The starting design is a nanobody against desulfoferrodoxin from Spirochaetia, modelled lying across several of the target's strands and the loops beside them.

Target sequence: MAKKISFYRCNVCNSVVEVVEDGGHSLACCNQPMELLKAKVSGEGQEYHIPEIRHQNGLLYVNVGAKMHPQSEGHHISFITFVTKQTIRRSNLKNDGPATAVFTDKDHGDVYAYCNIHGIWKTSF

Starting nanobody: QVQLQESGGGLVQPGGSLRLSCAASGFTFNIGFEYWVRQAPEKGLEWVSVIFDDGDRTYYADSVKGRFTVSRDNAKNTLYLQMNSLKPEDAAQYYCAKIWLDDDGNQLDVRGQGTQVTVSS

In silico complex, binder last:
């Protein structure tokens, strides 16, 4: 079973945070509560956002979506995070790279992808 | 060291075809994936295609799907982009790139110098 992971977003400044150590209280930014992001596993836009994964040669390959997701300043996948029972690994994406990642782990787990417009999406395996 | 060199650009009429090549040198080619990206004047980068190492998985931007085909010849360590039915909006500097892991598990990204595609009406 993969480690628990939580992402929050400020809907004013669009900052996104990952909770590393949970103190048990609500998070706030820009004088209002941050939104706990609930990862989508299906729905409108899934063809561009559900992480596609493949295990090959001891590696985990990730491409965000069955169709290539845009990567631009205004619309992009910001990060891809691979969560296993033991580890959390994040690939921080730039606007000038594709929405892809390669990880060395072979373990089962969850892969998250965050779109700055369409929120957070997940595949489990 | 690792280098990528694009070629095959040039001037073409609307509706024409070009095949871009991307020759890689300085590494053993077997892990990661390759992609093509383009940049038109005063525009940001637009990712046009991605191909995985096995050559079976390809992805395309909606703007080029059905007209462009990415492929790879592992024996020649060369990536290709076949561009058919070219339009004026396809005119751009085209770059190839490769993503892979180093021995420490860090993701590396190498991009070539680019080749110019011009589509004149």
């Amino acid at each position: 079973m993969a480690k628990k992971i939580s992402f929050y977003r400020c809907n004013v400044c669009n900052s996104v945070v990952e909770v590393v150590e949970d103190g048990g209280h609500s998070l706030a930014c820009c004088n209002q509560p941050m939104e706990l992001l609930k990862a989508k596993v299906s729905g409108e836009g899934q063809e561009y956002h559900i992480p596609e994964i493949r295990h090959q040669n001891g590696l985990l390959y990730v491409n965000v979506g069955a169709k290539m997701h845009p990567q631009s300043e205004g619309h992009h996948i910001s990060f891809i995070t691979f969560v296993t029972k033991q580890t959390i690994r994040r690939s921080n994406l730039k606007n000038d790279g594709p929405a892809t990642a390669v990880f060395t782990d072979k373990d089962h787990g969850d892969v998250y992808a965050y779109c700055n417009i369409h929120g957070i999406w997940k595949t489990s395996f | 060291q690792v280098q990528l060199q694009e070629s095959g650009g040039g001037l073409v009429q609307p509706g024409g075809s070009l095949r871009l090549s991307c020759a890689a040198s300085g590494f053993t080619f077997n892990i990661g994936f390759e992609y093509w990206v383009r940049q038109a004047p005063e525009k940001g980068l637009e990712w046009v295609s991605v191909i995985f190492d096995d050559g079976d998985r390809t992805y395309y931007a909606d703007s080029v799907k059905g007209r462009f085909t990415v492929s790879r010849d592992n024996a020649k360590n060369t990536l290709y982009l076949q561009m058919n039915s070219l339009k004026p909006e396809d005119a751009a500097q085209y770059y190839c790139a490769k993503i892979w892991l180093d021995d420490d598990g860090n993701q590396l990204d190498v991009r070539g110098q680019g080749t110019q595609v011009t589509v004149s009406s």

All structures and outcomes here are computed predictions, untested by experiment. Residues are numbered sequentially along each chain, not by an antibody scheme.

In the binder's CDR1, the Gly32 backbone hydrogen-bonds to target Tyr61. In CDR2, Phe52 and Tyr59 cover target Tyr61, Asn63 and Met68, while Asp54 pairs with target Arg54. In CDR3, Leu101 and Gln107 meet target Val102, and framework Trp47 rests on the loops around target Pro98. Each mutant is compared with the parent, the best design so far, and all substitutions are in the binder.

## Mutant 1

Would p.Ile31Glu/p.Asp56Ser outcompete the parent for the target? Yes, it is predicted to, and it becomes the parent. Ile31 rested against target Leu59, whereas Glu31 only grazes target Leu59 and Tyr61. Position 56 has no lasting contact either way, so the contacts leave the gain unexplained.

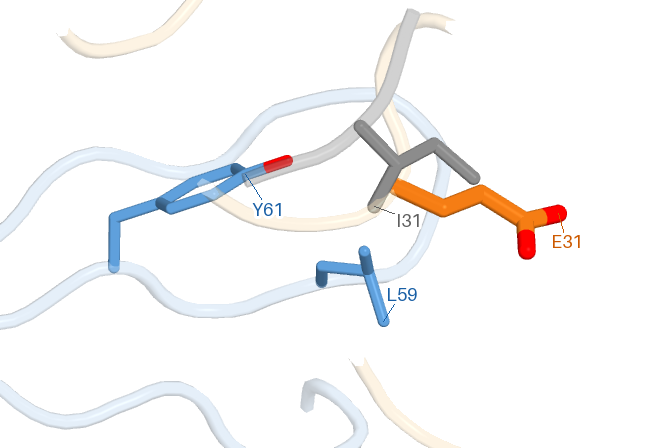
The p.Ile31Glu site, with the old side chain gray, the new one orange, and target Leu59 and Tyr61 blue. Here and below, any dashes link polar atoms that lie close in one sampled model; the text follows the consensus of the predictions, so the two can differ.

## Mutant 2

Would p.Asp53Leu/p.Tyr59Arg count as affinity-maturing? No, predicted affinity stays flat, and the parent stands. Leu53 gives up a salt bridge to target Arg54. Arg59 loses the hydrogen bond to target Asn63, but still reaches target Met68 and pairs with target Glu52, so losses and gains may cancel.

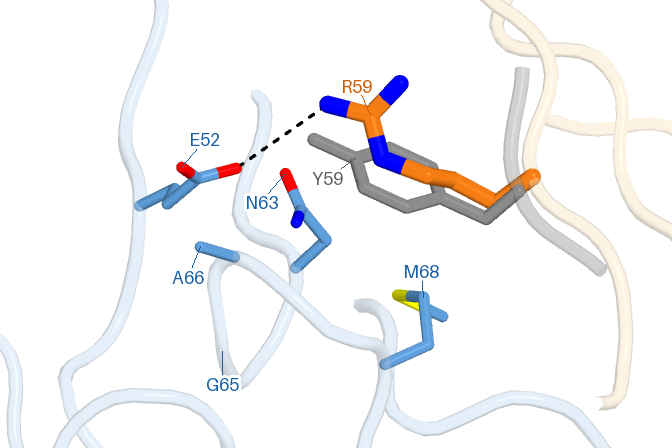
The p.Tyr59Arg site with target Glu52, Asn63 and Met68.

## Mutant 3

Does p.Glu31Val/p.Tyr59Asn improve binding, or is it a liability? It is a predicted liability and is dropped. Val31 touches the target as lightly as Glu31 did. The shorter Asn59 keeps target Met68 but neither bonds to nor covers target Asn63, making it the likelier cause.

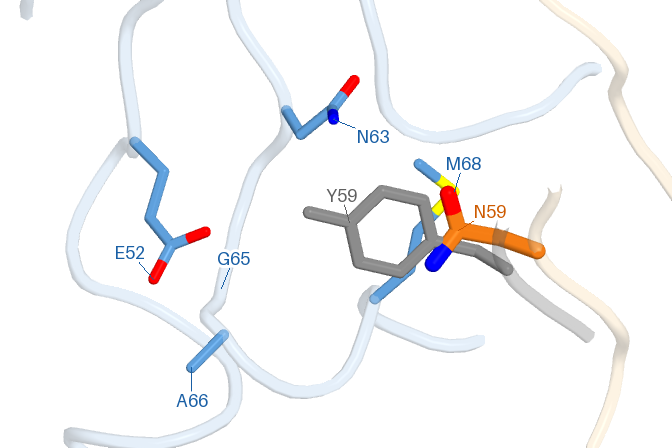
The p.Tyr59Asn site with target Glu52, Asn63 and Met68.

## Mutant 4

Tighter or looser binding after p.Asp53Glu/p.Trp100Val? Neither, as modelled, so the parent stays. Glu53 leans on target Tyr61 in place of the salt bridge to target Arg54, and Val100 loses a glancing touch on target Val102. Neither old contact seems essential.

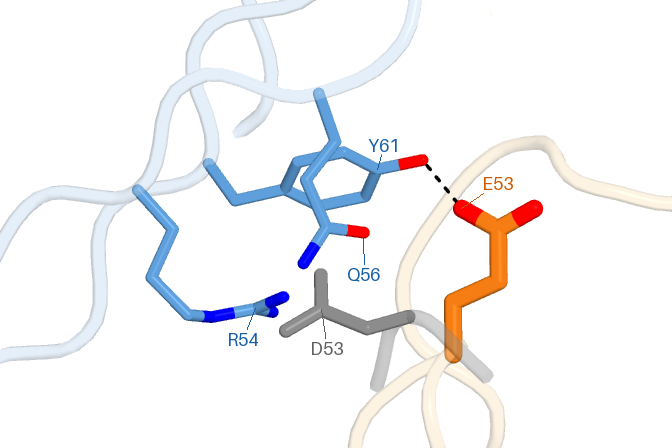
The p.Asp53Glu site with target Arg54, Gln56 and Tyr61.

## Mutant 5

True or false: p.Glu34Asp/p.Asp53Ser would boost affinity. False; computed affinity stays level, and the pair is not kept. Position 34 has no steady contact before or after. Ser53 lets go of target Arg54, but binder Asp54 and Ser56 take up that arginine, which probably compensates.

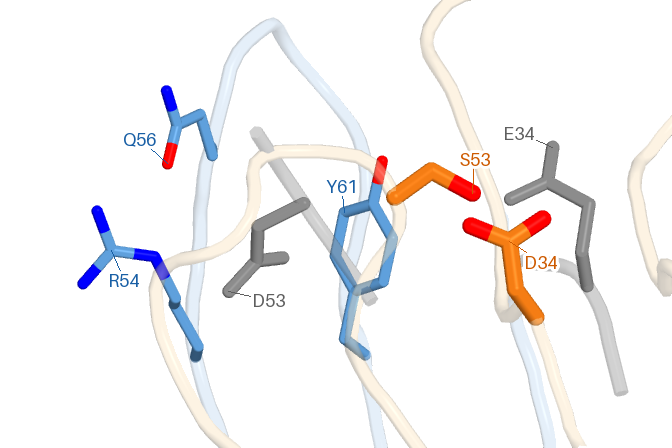
The p.Glu34Asp/p.Asp53Ser sites with target Arg54, Gln56 and Tyr61.

## Mutant 6

Would p.Gly32Phe/p.Leu101Thr outcompete the parent? No, it is expected to lose by a wide margin and is discarded. In the parent, Gly32 bonds to target Tyr61, and Leu101 lies against target Val102 and Phe103. The mutant cannot be placed reliably, so crowding at 32 and weaker hydrophobic contact at 101 are only conjectures.

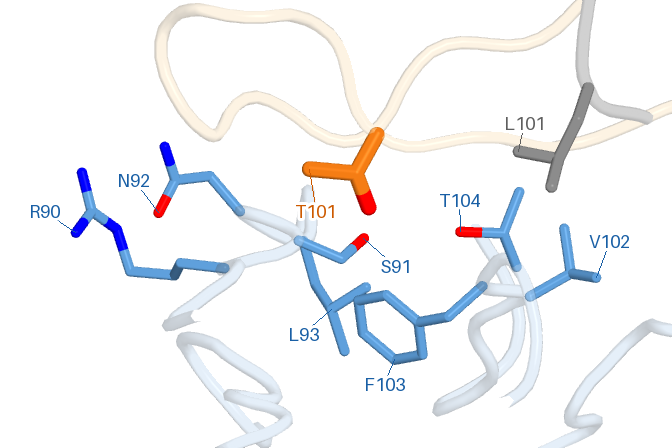
The p.Leu101Thr site, laid onto the parent's pose, with target Val102, Phe103 and Thr104.

## Mutant 7

Is p.Arg57Phe/p.Ile99Thr an affinity-maturing change? No, modelled affinity is about the same, and the parent remains. Phe57 still lies against target Arg54 and removes a close pairing of positive charges, while position 99 skims target Val102 either way. That repulsion apparently costs little.

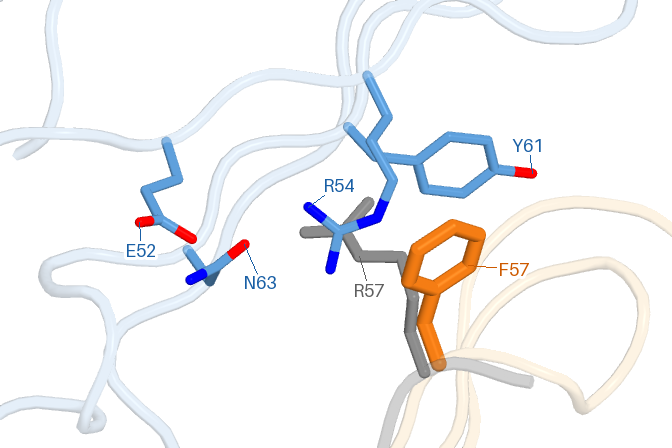
The p.Arg57Phe site with target Glu52, Arg54 and Asn63.

## Mutant 8

Does p.Arg57Trp/p.Leu101Val help binding or hurt it? Neither; it is predicted to be neutral and is set aside. Trp57 also rests on target Arg54. Val101 retains target Val102 and Phe103 and adds target Leu59, suggesting that a smaller aliphatic side chain can serve this hydrophobic patch.

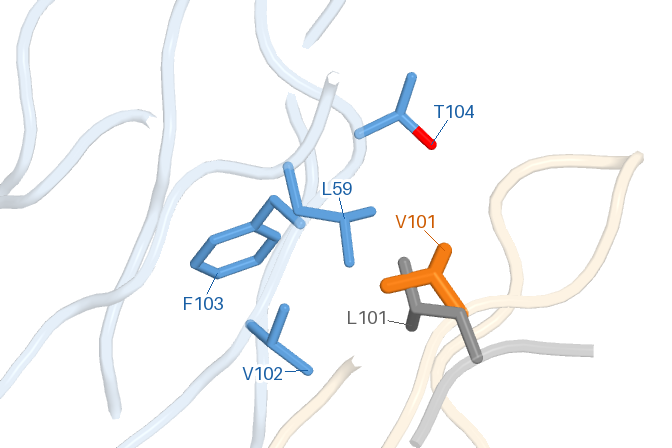
The p.Leu101Val site with target Leu59, Val102 and Phe103.

## Mutant 9

Tighter or looser after p.Asn30Leu/p.Tyr35Ile? Much looser, by prediction, so the parent stays. Position 30 has no steady contact in either form. Ile35 still meets target Pro98, but binder Tyr59 slips off target Met68. An aromatic ring may suit the proline better, though these small contact changes hardly explain so large a loss.

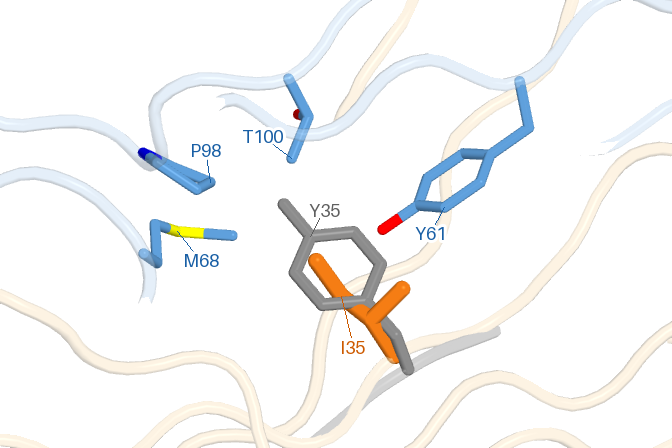
The p.Tyr35Ile site, with the parent laid onto the new pose, near target Met68 and Pro98.

## Mutant 10

True or false: p.Phe33Ile/p.Asp53Ser would raise affinity. True, predicted affinity goes up, and this is the new parent. Phe33 touched only target Thr100, while the branched Ile33 fits against target Tyr61, Thr100 and Val102. Ser53 again passes target Arg54 to binder Asp54 and Ser56. Since Ser53 was part of a neutral pair earlier, Ile33 is the likelier contributor, although it is not tested alone.

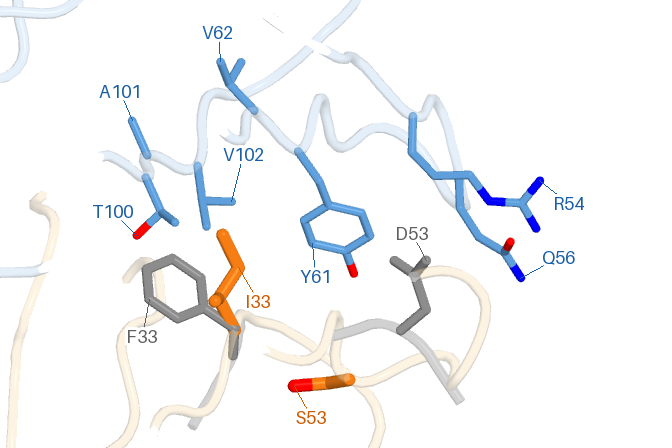
The p.Phe33Ile/p.Asp53Ser sites with target Arg54, Tyr61, Thr100 and Val102.

## Mutant 11

Would p.Phe52Tyr/p.Tyr59His beat the parent to the target? No, it is predicted to lose and is dropped. Tyr52 gains a hydrogen bond to target Asn63 but leaves target Val62. His59 gives up target Glu52, Asn63 and Ala66 for target Met68 alone. As with Asn59, shorter reach may be the problem.

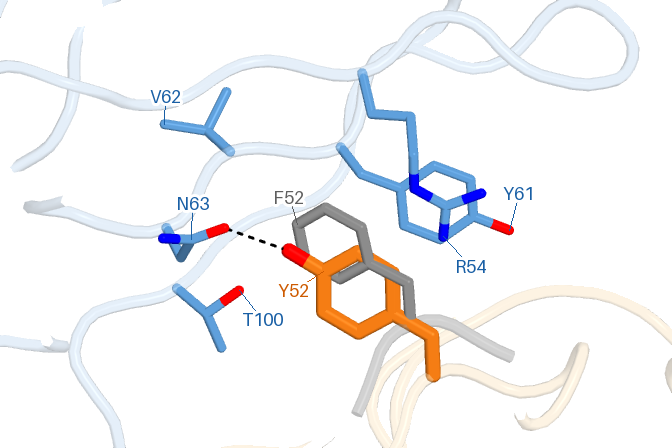
The p.Phe52Tyr site with target Tyr61, Val62 and Asn63.

## Mutant 12

Would p.Gly32Trp/p.Gln107Tyr mature affinity? No, it sharply erodes computed affinity and is discarded. Trp32 loses the backbone hydrogen bond to target Tyr61, and Tyr107 loses those to target Ser91 and the Val102 backbone. Binder Phe52 also sheds contacts. Either bulky ring may prevent a close approach to the strands.

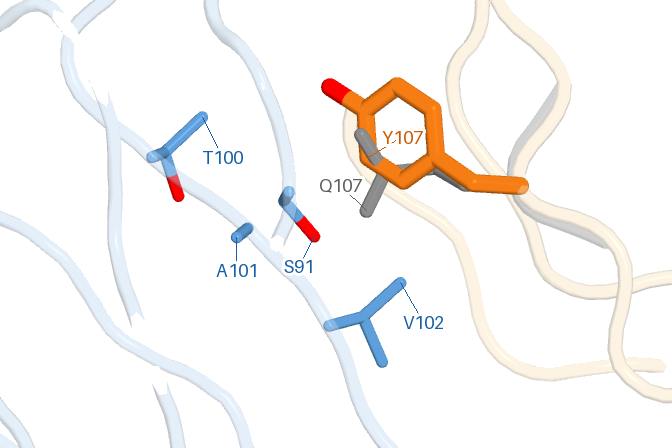
The p.Gln107Tyr site with target Ser91 and Val102.

## Mutant 13

Is p.Asn30Trp/p.Leu101Tyr an improvement or a liability? It is a severe liability in the prediction, and the parent stands. Trp30 loses a faint touch on target Tyr61. Tyr101 leaves target Phe103 and Thr104 and bonds to the target Val102 backbone, while binder Gln107 loses its own bond there. Tyrosine may displace a useful neighbour, though position 30 could also matter.

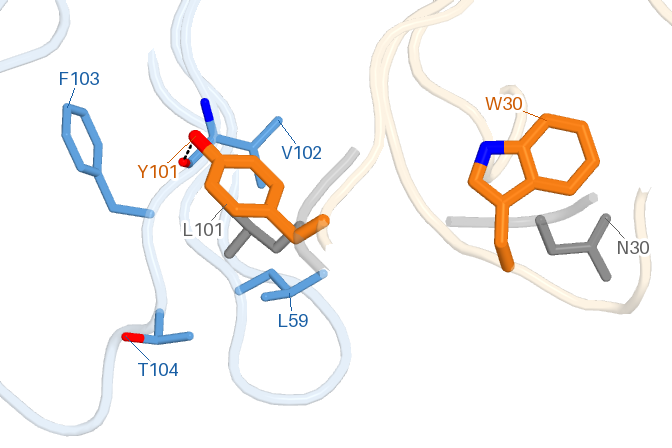
The p.Asn30Trp/p.Leu101Tyr sites with target Val102, Phe103 and Thr104.

## Mutant 14

Does p.Asp54Gly/p.Ser56Asp tighten or loosen binding? Neither, really, as modelled, and it is not kept. The salt bridge to target Arg54 moves from binder position 54 to 56, suggesting that the flexible arginine accepts a partner from either place.

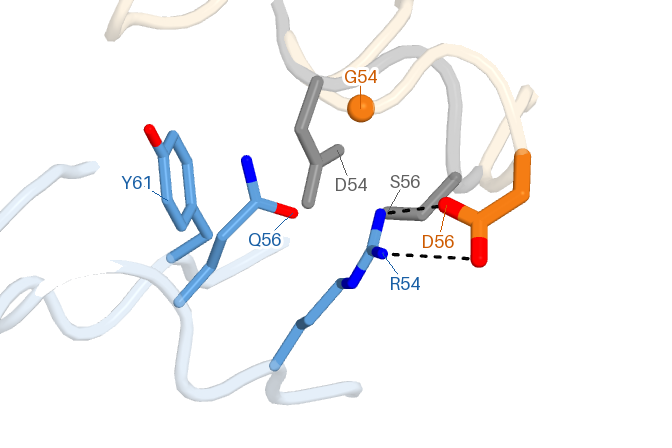
The p.Asp54Gly/p.Ser56Asp sites with target Arg54 and Gln56.

## Mutant 15

True or false: p.Asp54Glu/p.Arg57Tyr would boost affinity. False; expected affinity stays level, and the parent remains. Glu54 loses the salt bridge to target Arg54, and binder Ser56 loses its hydrogen bond there. Tyr57 lies against that arginine without repelling it, perhaps offsetting the loss.

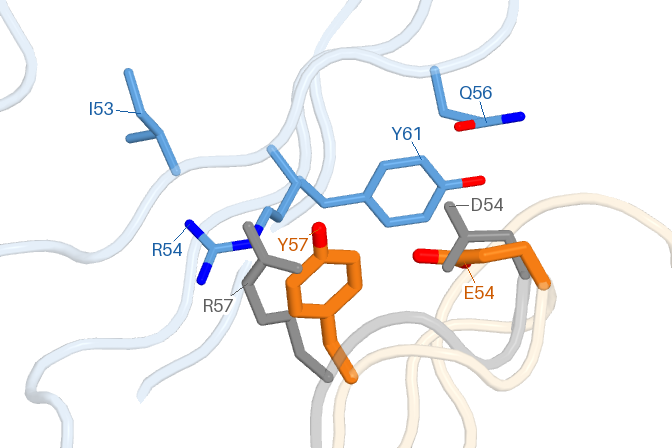
The p.Asp54Glu/p.Arg57Tyr sites with target Arg54, Gln56 and Tyr61.

## Mutant 16

Would p.Phe29Ser/p.Ser56Gly outcompete the parent? Yes, the prediction favors it, and both substitutions carry forward. Position 29 has no steady contact before or after. Gly56 releases target Arg54, and binder Asp54 loses its salt bridge, but binder Glu31 gains hydrogen bonds to target Gln56 and Asn57. The benefit may be indirect, with the loops settling differently.

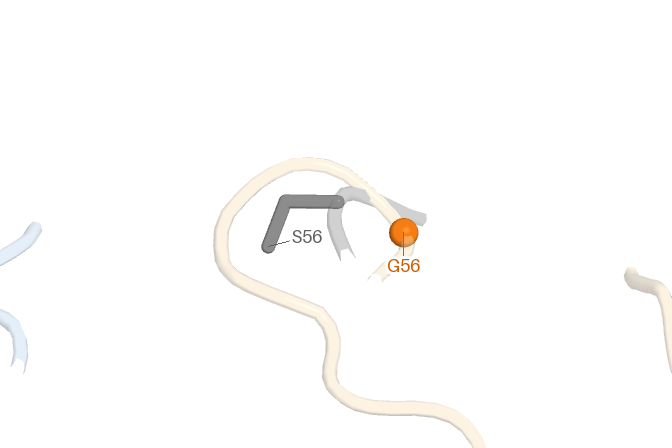
The p.Ser56Gly site, with the parent laid onto the new pose and no target residue near enough to draw.

## Mutant 17

Would p.Glu31Asp/p.Gln107Leu be considered affinity-maturing? No, it erodes predicted affinity and is dropped. Glu31 hydrogen-bonds to target Gln56, Asn57 and Tyr61, whereas the shorter Asp31 bonds only to target Asn57. The nonpolar Leu107 cannot replace glutamine's bonds to target Ser91 and the Val102 backbone. Either loss could be responsible.

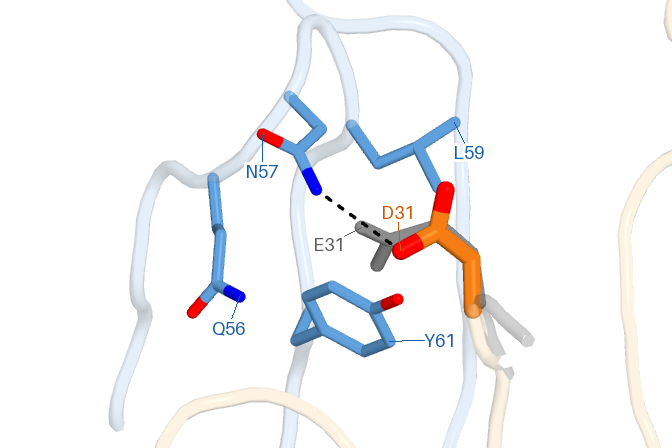
The p.Glu31Asp site with target Gln56, Asn57, Leu59 and Tyr61.

## What the target favors

The best design is mutant 16, which carries p.Phe29Ser/p.Ile31Glu/p.Phe33Ile/p.Asp53Ser/p.Asp56Gly relative to the start. It is predicted to bind far better, with a confidently modelled interface.

Final nanobody: QVQLQESGGGLVQPGGSLRLSCAASGFTSNEGIEYWVRQAPEKGLEWVSVIFSDGGRTYYADSVKGRFTVSRDNAKNTLYLQMNSLKPEDAAQYYCAKIWLDDDGNQLDVRGQGTQVTVSS

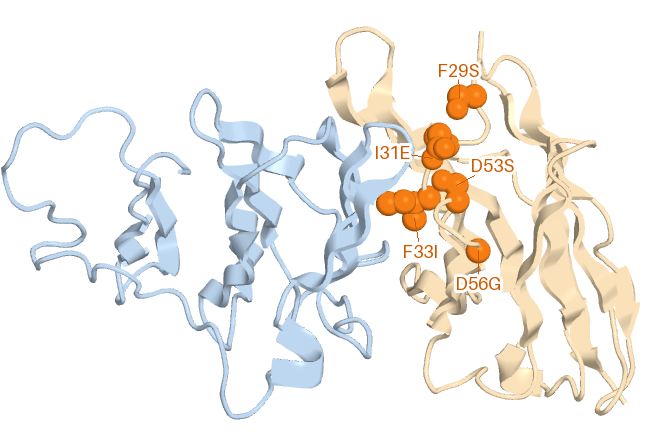
The final complex, with the target pale blue, the binder pale orange, and side chains that differ from the start as orange spheres.

The predictions favor a binder that lies close along the target's strands, although paired substitutions make each position's role an inference. In CDR1, that means a glutamate at 31 long enough to reach target Gln56, Asn57 and Tyr61, a glycine at 32, and an isoleucine at 33 against target Tyr61 and Thr100. The aromatic binder residues Tyr35 and Trp47 cover target Pro98, while Phe52 and a long side chain at 59, such as tyrosine, cover target Asn63 and Met68. In CDR3, leucine or valine at 101 suits target Val102 and Phe103, and Gln107 supplies hydrogen bonds to target Ser91 and the Val102 backbone.

Binder positions 53, 54, 56 and 57 tolerate varied chemistry, and a salt bridge to target Arg54 appears optional. The predictions argue against rings at 32 or 101, shorter side chains at 59, and replacing Gln107, and they counsel caution in changing Asn30 or Tyr35.